# Nanobody designs against a Hymenobacter colicin immunity domain-containing protein

Target, the colicin immunity domain-containing protein: MNEANYRPIIEAYLGQQLSVDAYITAFMRQWKNDRDAQQPTSQQTTSDTLFARMMDRLFTSCDCYDENPEGPVGISESTLRDEVALFHPILWD

Starting nanobody (numbered sequentially, like the target): QVQLQESGGGLVQAGGSLRLSCAASGSISNINWMGWYRQAPGKQREFVAISGIKRKDYAGSVKGRFTISRDNAKNTVYLQMNSLEPEDTAVYYCNVNVDFIHYWGQGTQVTVSA

Structure prediction before any mutation:
């Protein structure tokens, strides 16, 4: 999992160069590509980096996004954007 | 700790169906996704299907033939495998993300004869 593949997507979203739908599409595509390219080299639980765990959190938020959240599992765009904005300085400051 | 128990594998003729199950137990908090991978002899483990909280995804080779579902009350994921082909022969592994930690099952053998 390479930070250079995610940073432009995240920064374009925070800089309002991507709609929420375009962000989710790009982020989830990159995450799925990393999933498909990863080769479990052992049968044990893989030791994930902090970056990888944070990308898993952002993927879950993309999965839960709902334009009109009504239940306990959906999140709004404002919630999703706030989470991405919170993560950016943790990752790259 | 989370323990995973797969079941439902076996031998089936081409064109047949099987249903795999994977039950998670132990210290279960937030299951972010549950999914299936497979590994054929001499090949690398490959993604098959994933069920997130709201969305599902499939490998292209199984799309339209396999269906993933979850029973959240039982912390159990299912893989309904239809129109099985000899190329589907593999050990199928359950993979679960709980609180952003990955857990793997021991695997269940699926053998599809011509």
């Amino acid at each position: 999992m390479n930070e250079a593949n995610y940073r432009p997507i995240i920064e374009a979203y925070l800089g309002q160069q991507l709609s929420v739908d375009a962000y989710i599409t790009a982020f989830m595509r990159q995450w799925k590509n990393d999933r498909d390219a990863q080769q479990p080299t052992s049968q044990q639980t893989t030791s994930d980096t902090l970056f990888a765990r944070m990308m898993d959190r952002l993927f879950t938020s993309c999965d839960c996004y709902d334009e009109n959240p009504e239940g306990p599992v959906g999140i709004s765009e404002s919630t999703l954007r706030d989470e991405v904005a919170l993560f950016h300085p943790i990752l790259w400051d | 700790q989370v323990q995973l128990q797969e079941s439902g594998g076996g031998l089936v003729q081409a064109g047949g169906s099987l249903r795999l199950s994977c039950a998670a137990s132990g210290s279960i908090s937030n299951i972010n996704w549950m999914g299936w991978y497979r590994q054929a002899p001499g090949k690398q483990r490959e993604f098959v299907a994933i069920s997130g909280i709201k969305r599902k995804d499939y490998a292209g080779s199984v799309k339209g033939r396999f269906t993933i579902s979850r029973d959240n009350a039982k912390n159990t994921v299912y893989l309904q495998m239809n129109s099985l082909e000899p190329e589907d022969t593999a050990v199928y592994y359950c993979n679960v993300n709980v609180d952003f930690i990955h857990y793997w099952g021991q695997g269940t053998q699926v053998t599809v004869s011509a």

All structures and binding effects described here were predicted by computation, not measured in the laboratory.

## D57A and Y103D

The binder was modified through D57A in CDR2 and Y103D in CDR3, and its predicted affinity fell sharply. D57 had formed salt bridges with the target's K32 and R35, which alanine cannot make, while Y103 had only grazed target T45. The mutant could not be placed reliably on the target, and neither mutation could be singled out as the cause.

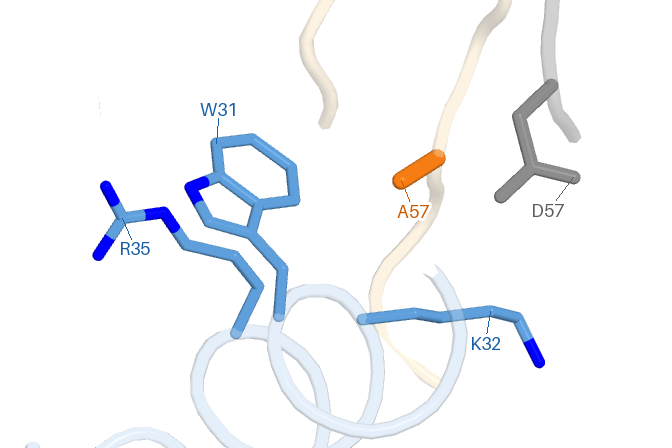
D57A beside target W31, K32 and R35, with the old side chain in gray, the new one in orange and target residues in blue. Here and below, any dashes link polar atoms that lie close in one sampled model; the text counts only contacts that most of the models share.

## D57L and F100Y

Here D57L and F100Y were examined, and predicted binding was essentially unaffected. L57 gave up the salt bridges and packed against the target's hydrophobic M28 and F59. In CDR3, Y100 kept the phenylalanine's contacts with target D56 and R57 and added a hydrogen bond to T60. These gains may have offset the lost charge pairs. The starting sequence remained the working design.

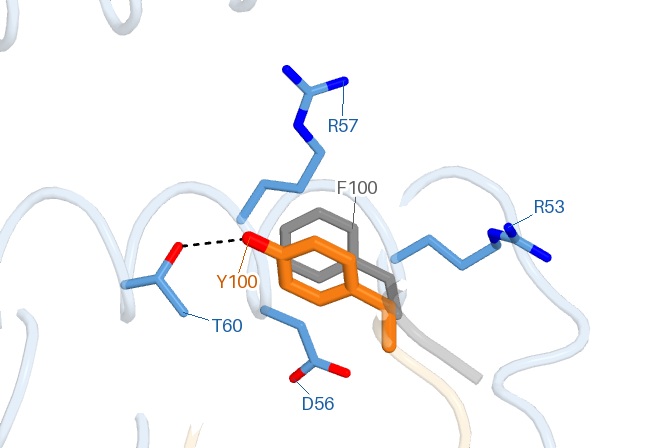
F100Y with target R53, D56, R57 and T60.

## N32T

With N32T in CDR1, the modelled complex seemed more loosely bound. N32 had made only marginal contact with target T60, whereas the threonine packed against it, and framework Y37 gained contact with target R35. These added contacts did not account for the decline, and the mutation was dropped.

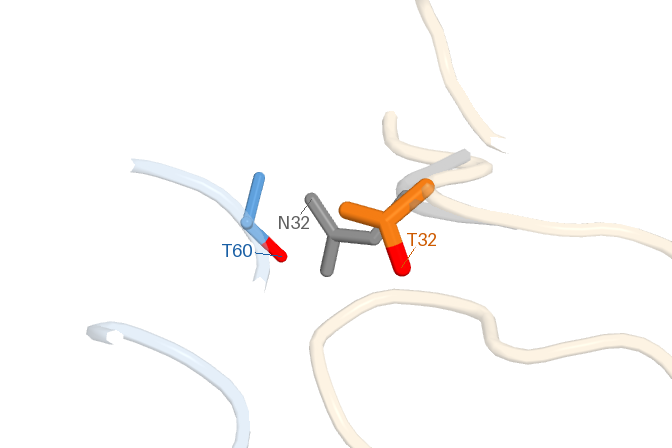
N32T next to target T60.

## I50F and F100Y

The interface predicted for I50F with F100Y was likely as good as the working design's. In CDR2, F50 kept the isoleucine's contact with target W31 and also reached F59. Y100 lay against target R53, D56 and R57, this time without a hydrogen bond to T60. Framework Q44 lost its hydrogen bond to target Q39. The larger side chains fitted but brought no net gain, and neither was kept.

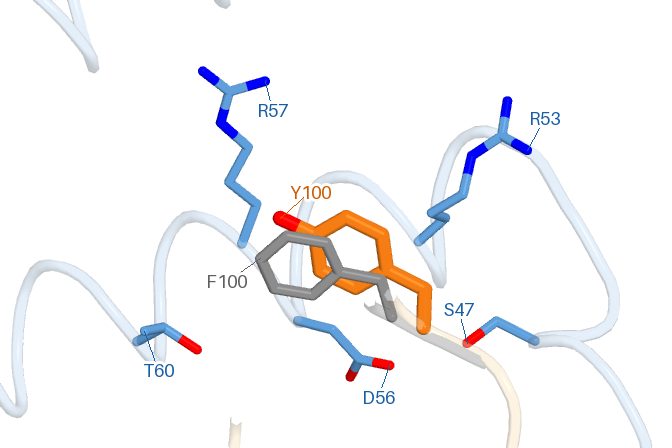
F100Y among target S47, R53, D56, R57 and T60.

## I50L and G52R

Prediction placed the CDR2 pair I50L and G52R below the working design. L50 packed on target W31 as isoleucine had. Where G52 had scarcely met target D63, arginine formed a salt bridge with it and touched F59, but also came close to the target's positively charged K32. The binder's K54 lost its backbone hydrogen bond to D63. Repulsion and this disturbance of the loop may have outweighed the new salt bridge.

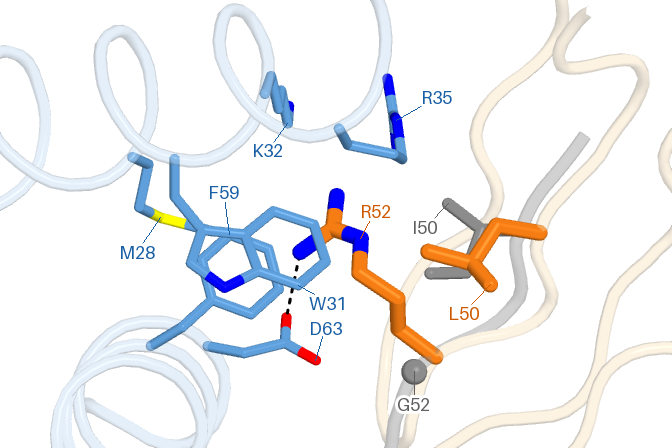
G52R and I50L facing target W31, K32, F59 and D63.

## N32D and R55K

N32D and CDR2's R55K were introduced together, and computed affinity fell. D32 brushed target T60 as lightly as asparagine had, and K55 retained the arginine's packing and backbone hydrogen bond with target D63. The contacts offered no clear reason for the result, and both mutations were discarded.

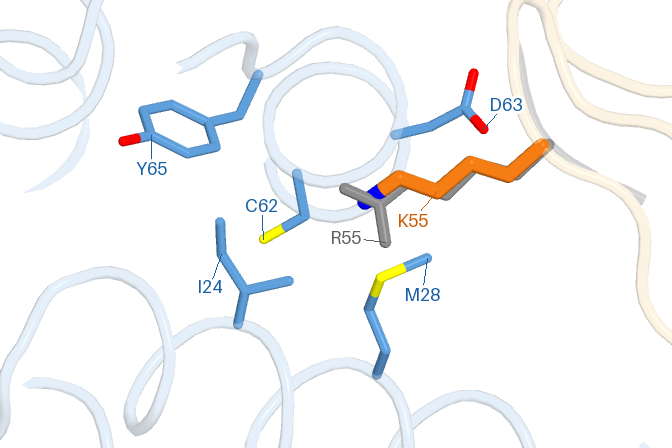
R55K near target M28, C62, D63 and Y65.

## W33R and R55P

Next came W33R and R55P, which greatly diminished predicted binding. W33 in CDR1 had packed against target W31, D56 and F59, a largely aromatic patch ill suited to a charged side chain. R55 had hydrogen-bonded to target D63 through its backbone, and proline both lacks an amide hydrogen and restricts loop shape. No reliable binding pose emerged, and either mutation could have been responsible.

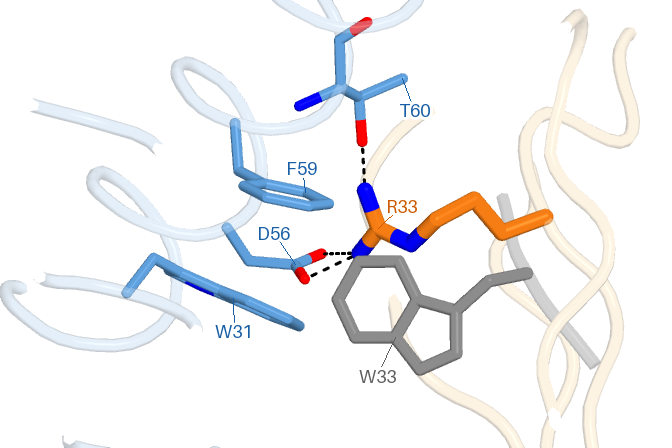
W33R with target W31, D56, F59 and T60.

## I53Y

With I53Y in CDR2, the modelled complex seemed more tightly bound. Tyrosine preserved the isoleucine's backbone hydrogen bond to target D63 and its packing on C64 and V73, and extended to T60. The ring probably covered this surface better while leaving the backbone in place. This became the working design.

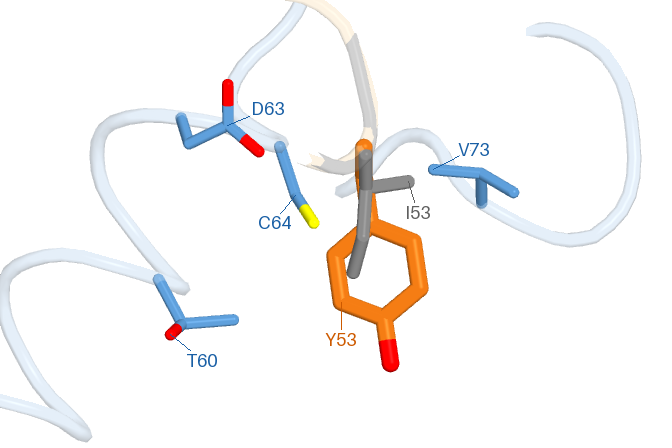
I53Y against target T60, D63, C64 and V73.

## N32Y and R55F

N32Y with R55F gave a predicted interface about equal to that of the working design. Y32 packed on target T60, as N32 now did. F55 kept the arginine's contacts with target M28 and D63 and added K32 and F59. However, the binder's W33 lost contact with F59, and its K54 exchanged a salt bridge with target D66 for a hydrogen bond to the Y65 backbone. Gains and losses apparently cancelled, and the pair was not adopted.

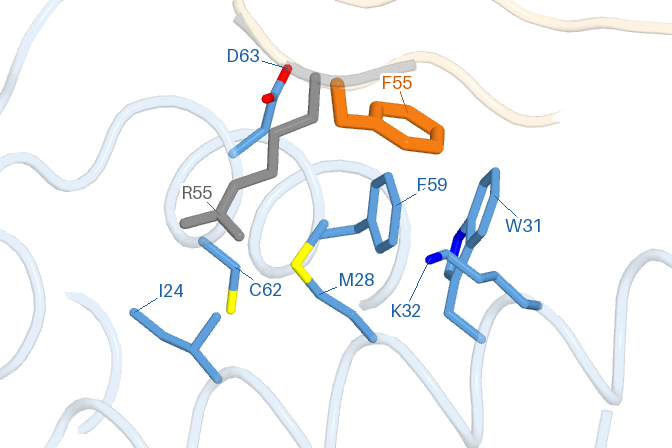
R55F among target M28, K32, F59 and D63.

## N32T and Y53W

The combination of N32T and Y53W was predicted to bind far more weakly than the working design. T32 still touched target T60. W53 kept the tyrosine's contacts with target D63, C64 and V73 but lost T60, and the binder's K54 lost contact with V73. Tryptophan may have fitted poorly, but N32T had been unfavorable alone, so the drop could not be assigned to position 53. Y53 stayed.

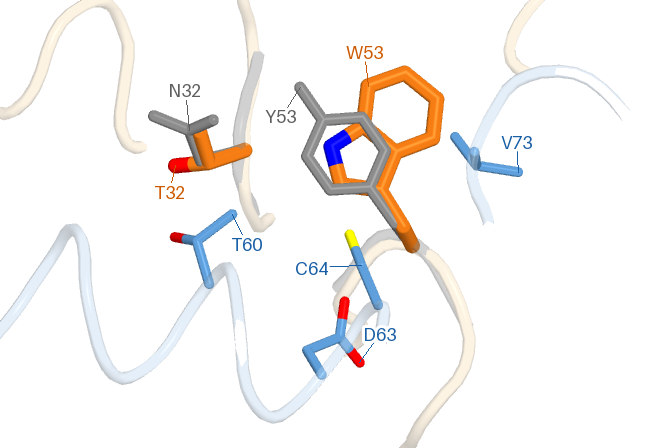
Y53W and N32T with target T60, D63, C64 and V73.

## F100A and H102N

CDR3 was modified through F100A and H102N, and predicted affinity held steady. A100 gave up the ring's packing on target D56, R57 and T60, instead touching R53 and hydrogen-bonding to S47 through its backbone. H102 had hydrogen-bonded to target T46, D48 and D56, whereas N102 made a backbone hydrogen bond with T45. The loop seemed able to find alternative contacts without either ring. The working design was unchanged.

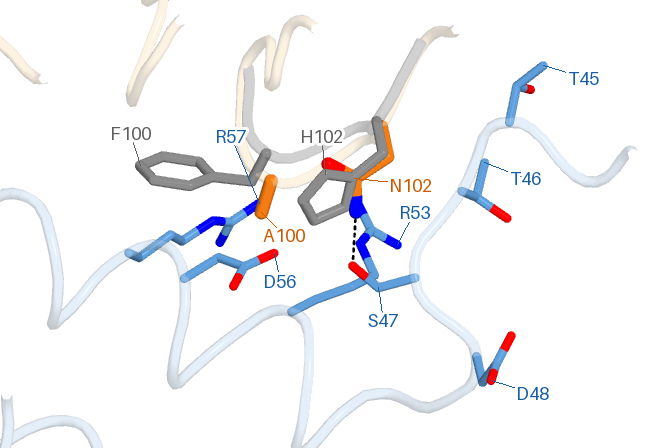
F100A and H102N near target T45, S47, D48, R53, D56 and R57.

## R55F and H102N

Here R55F was examined with H102N, and predicted binding was enhanced. F55 retained the contacts with target M28 and D63 and added F59, plausibly a good match between a nonpolar ring and a hydrophobic patch. Of the histidine's hydrogen bonds, N102 kept only the one to target D48. The binder's Y53 shifted its packing from target T60 to D63. Each mutation had earlier appeared in a neutral pair, so neither could take the credit alone. Both joined I53Y in the working design.

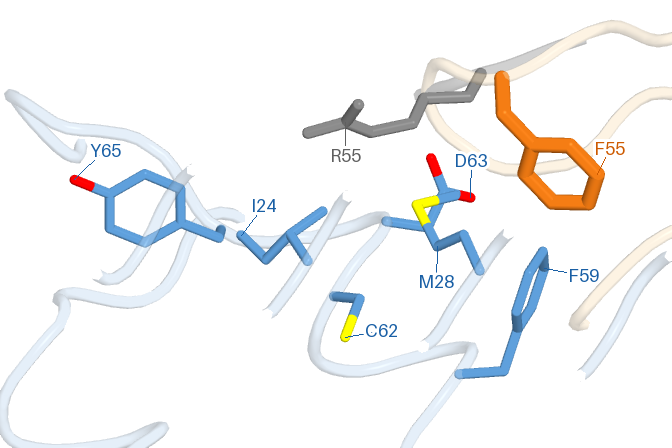
R55F beside target M28, F59, D63 and Y65.

## F55W and N102F

With F55W and N102F, the modelled complex seemed less tightly bound. W55 reached target W31 and K32 but stopped packing on D63, and the binder's I50 lost contact with W31, which suggested crowding. F102 replaced the hydrogen bond to target D48 with packing on T45 and T46 and a backbone hydrogen bond to T45. Either change may have contributed, and neither was kept.

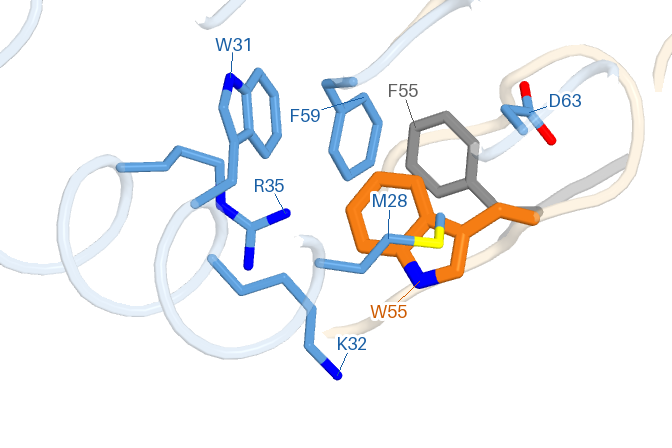
F55W with target M28, W31, K32, F59 and D63.

## W33F

The predicted interface with W33F was likely on a par with the working design's. Phenylalanine packed on target W31 and D56 just as tryptophan had, and N97 in CDR3 gained a hydrogen bond to D56. A smaller aromatic ring appeared sufficient but no better, so W33 was retained.

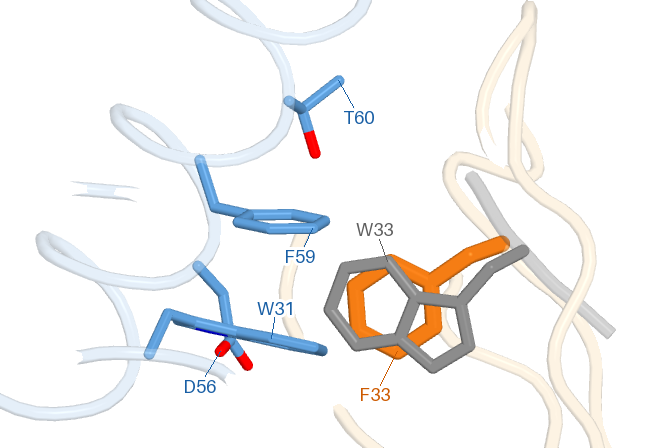
W33F facing target W31, D56, F59 and T60.

## K54F and F100A

Prediction put K54F with F100A level with the working design. In CDR2, F54 kept the backbone hydrogen bond to target D63 and traded the lysine's bond to the Y65 backbone for packing on C64 and V73. A100 touched target R53 and D56 but no longer R57 or T60, while the binder's N32 and Y53 formed new contacts with T60. These exchanges seemed to balance, and the pair was set aside.

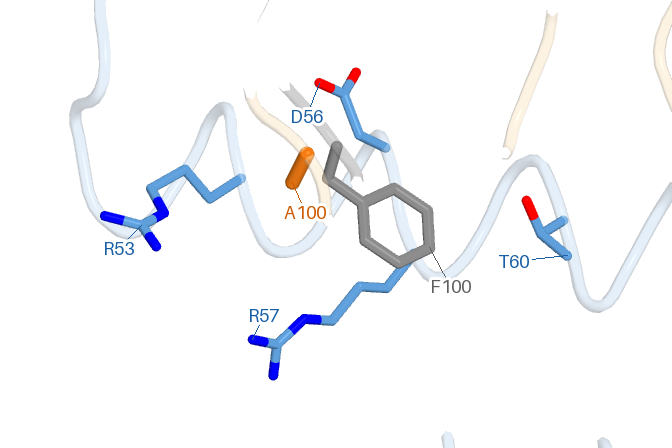
F100A near target R53, D56, R57 and T60.

## F55A and F100Y

The binder was altered through F55A and F100Y, and its expected affinity fell. A55 kept the backbone hydrogen bond to target D63 but lost all the ring's packing on M28, F59 and D63. Y100 held target D56 and R57 but lost T60. Since F100Y had appeared in two neutral designs, the missing ring at 55 was the likelier cause, though it was not tested alone.

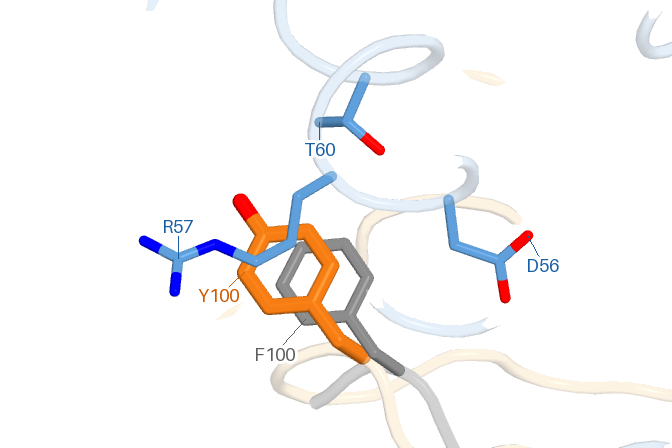
F100Y with target D56, R57 and T60.

## N32Y and F100A

N32Y was then paired with F100A, and predicted binding improved. N32 had touched only target T60, whereas Y32 covered D56, R57 and T60, the same surface F100 had occupied. A100 touched just target R53, and the binder's N97 gained a hydrogen bond to D56. With F100 present, Y32 had earlier reached only T60, so the alanine probably made room for it. Both mutations entered the working design.

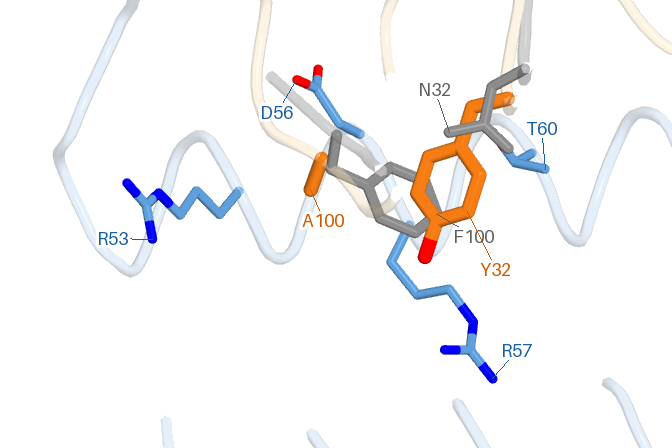
F100A and N32Y against target R53, D56, R57 and T60.

## The final design

The best design overall carried N32Y, I53Y, R55F, F100A and H102N. It was predicted to bind far better than the starting nanobody, and its interface was modelled with confidence.

Final sequence: QVQLQESGGGLVQAGGSLRLSCAASGSISNIYWMGWYRQAPGKQREFVAISGYKFKDYAGSVKGRFTISRDNAKNTVYLQMNSLEPEDTAVYYCNVNVDAINYWGQGTQVTVSA

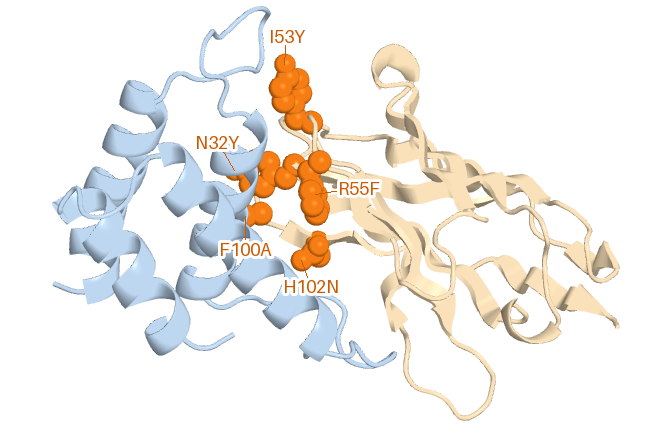
The final complex, with the target in pale blue, the binder in pale orange and side chains differing from the start as orange spheres.

## What the target wants from a binder

The predictions favored aromatic side chains against the target's helices: tyrosine at binder position 53 on C64 and V73, phenylalanine at 55 on M28 and F59, and tryptophan or phenylalanine at 33 on W31 and D56. The target's D56, R57 and T60 seemed to have room for one ring, best supplied by Y32 with a small residue at 100. Only I53Y was shown to help on its own.

Target D63 anchored CDR2 through hydrogen bonds to the backbone of binder residues 53 to 55. Around this core, the binder's I50 packed on target W31, N97 hydrogen-bonded to D56, D57 paired with R35, and framework residues covered R35, Q39 and P40. Binder positions 50, 54, 57 and 102 each tolerated some change in paired designs.

The predictions disfavored threonine at binder position 32. With less certainty, because the mutations came in pairs, they also argued against arginine at 33 or 52, tryptophan at 53, proline, alanine or tryptophan at 55, and the combinations D57A with Y103D and N32D with R55K. Overall, they favored rings sized to each patch and an undisturbed CDR2 backbone against target D63.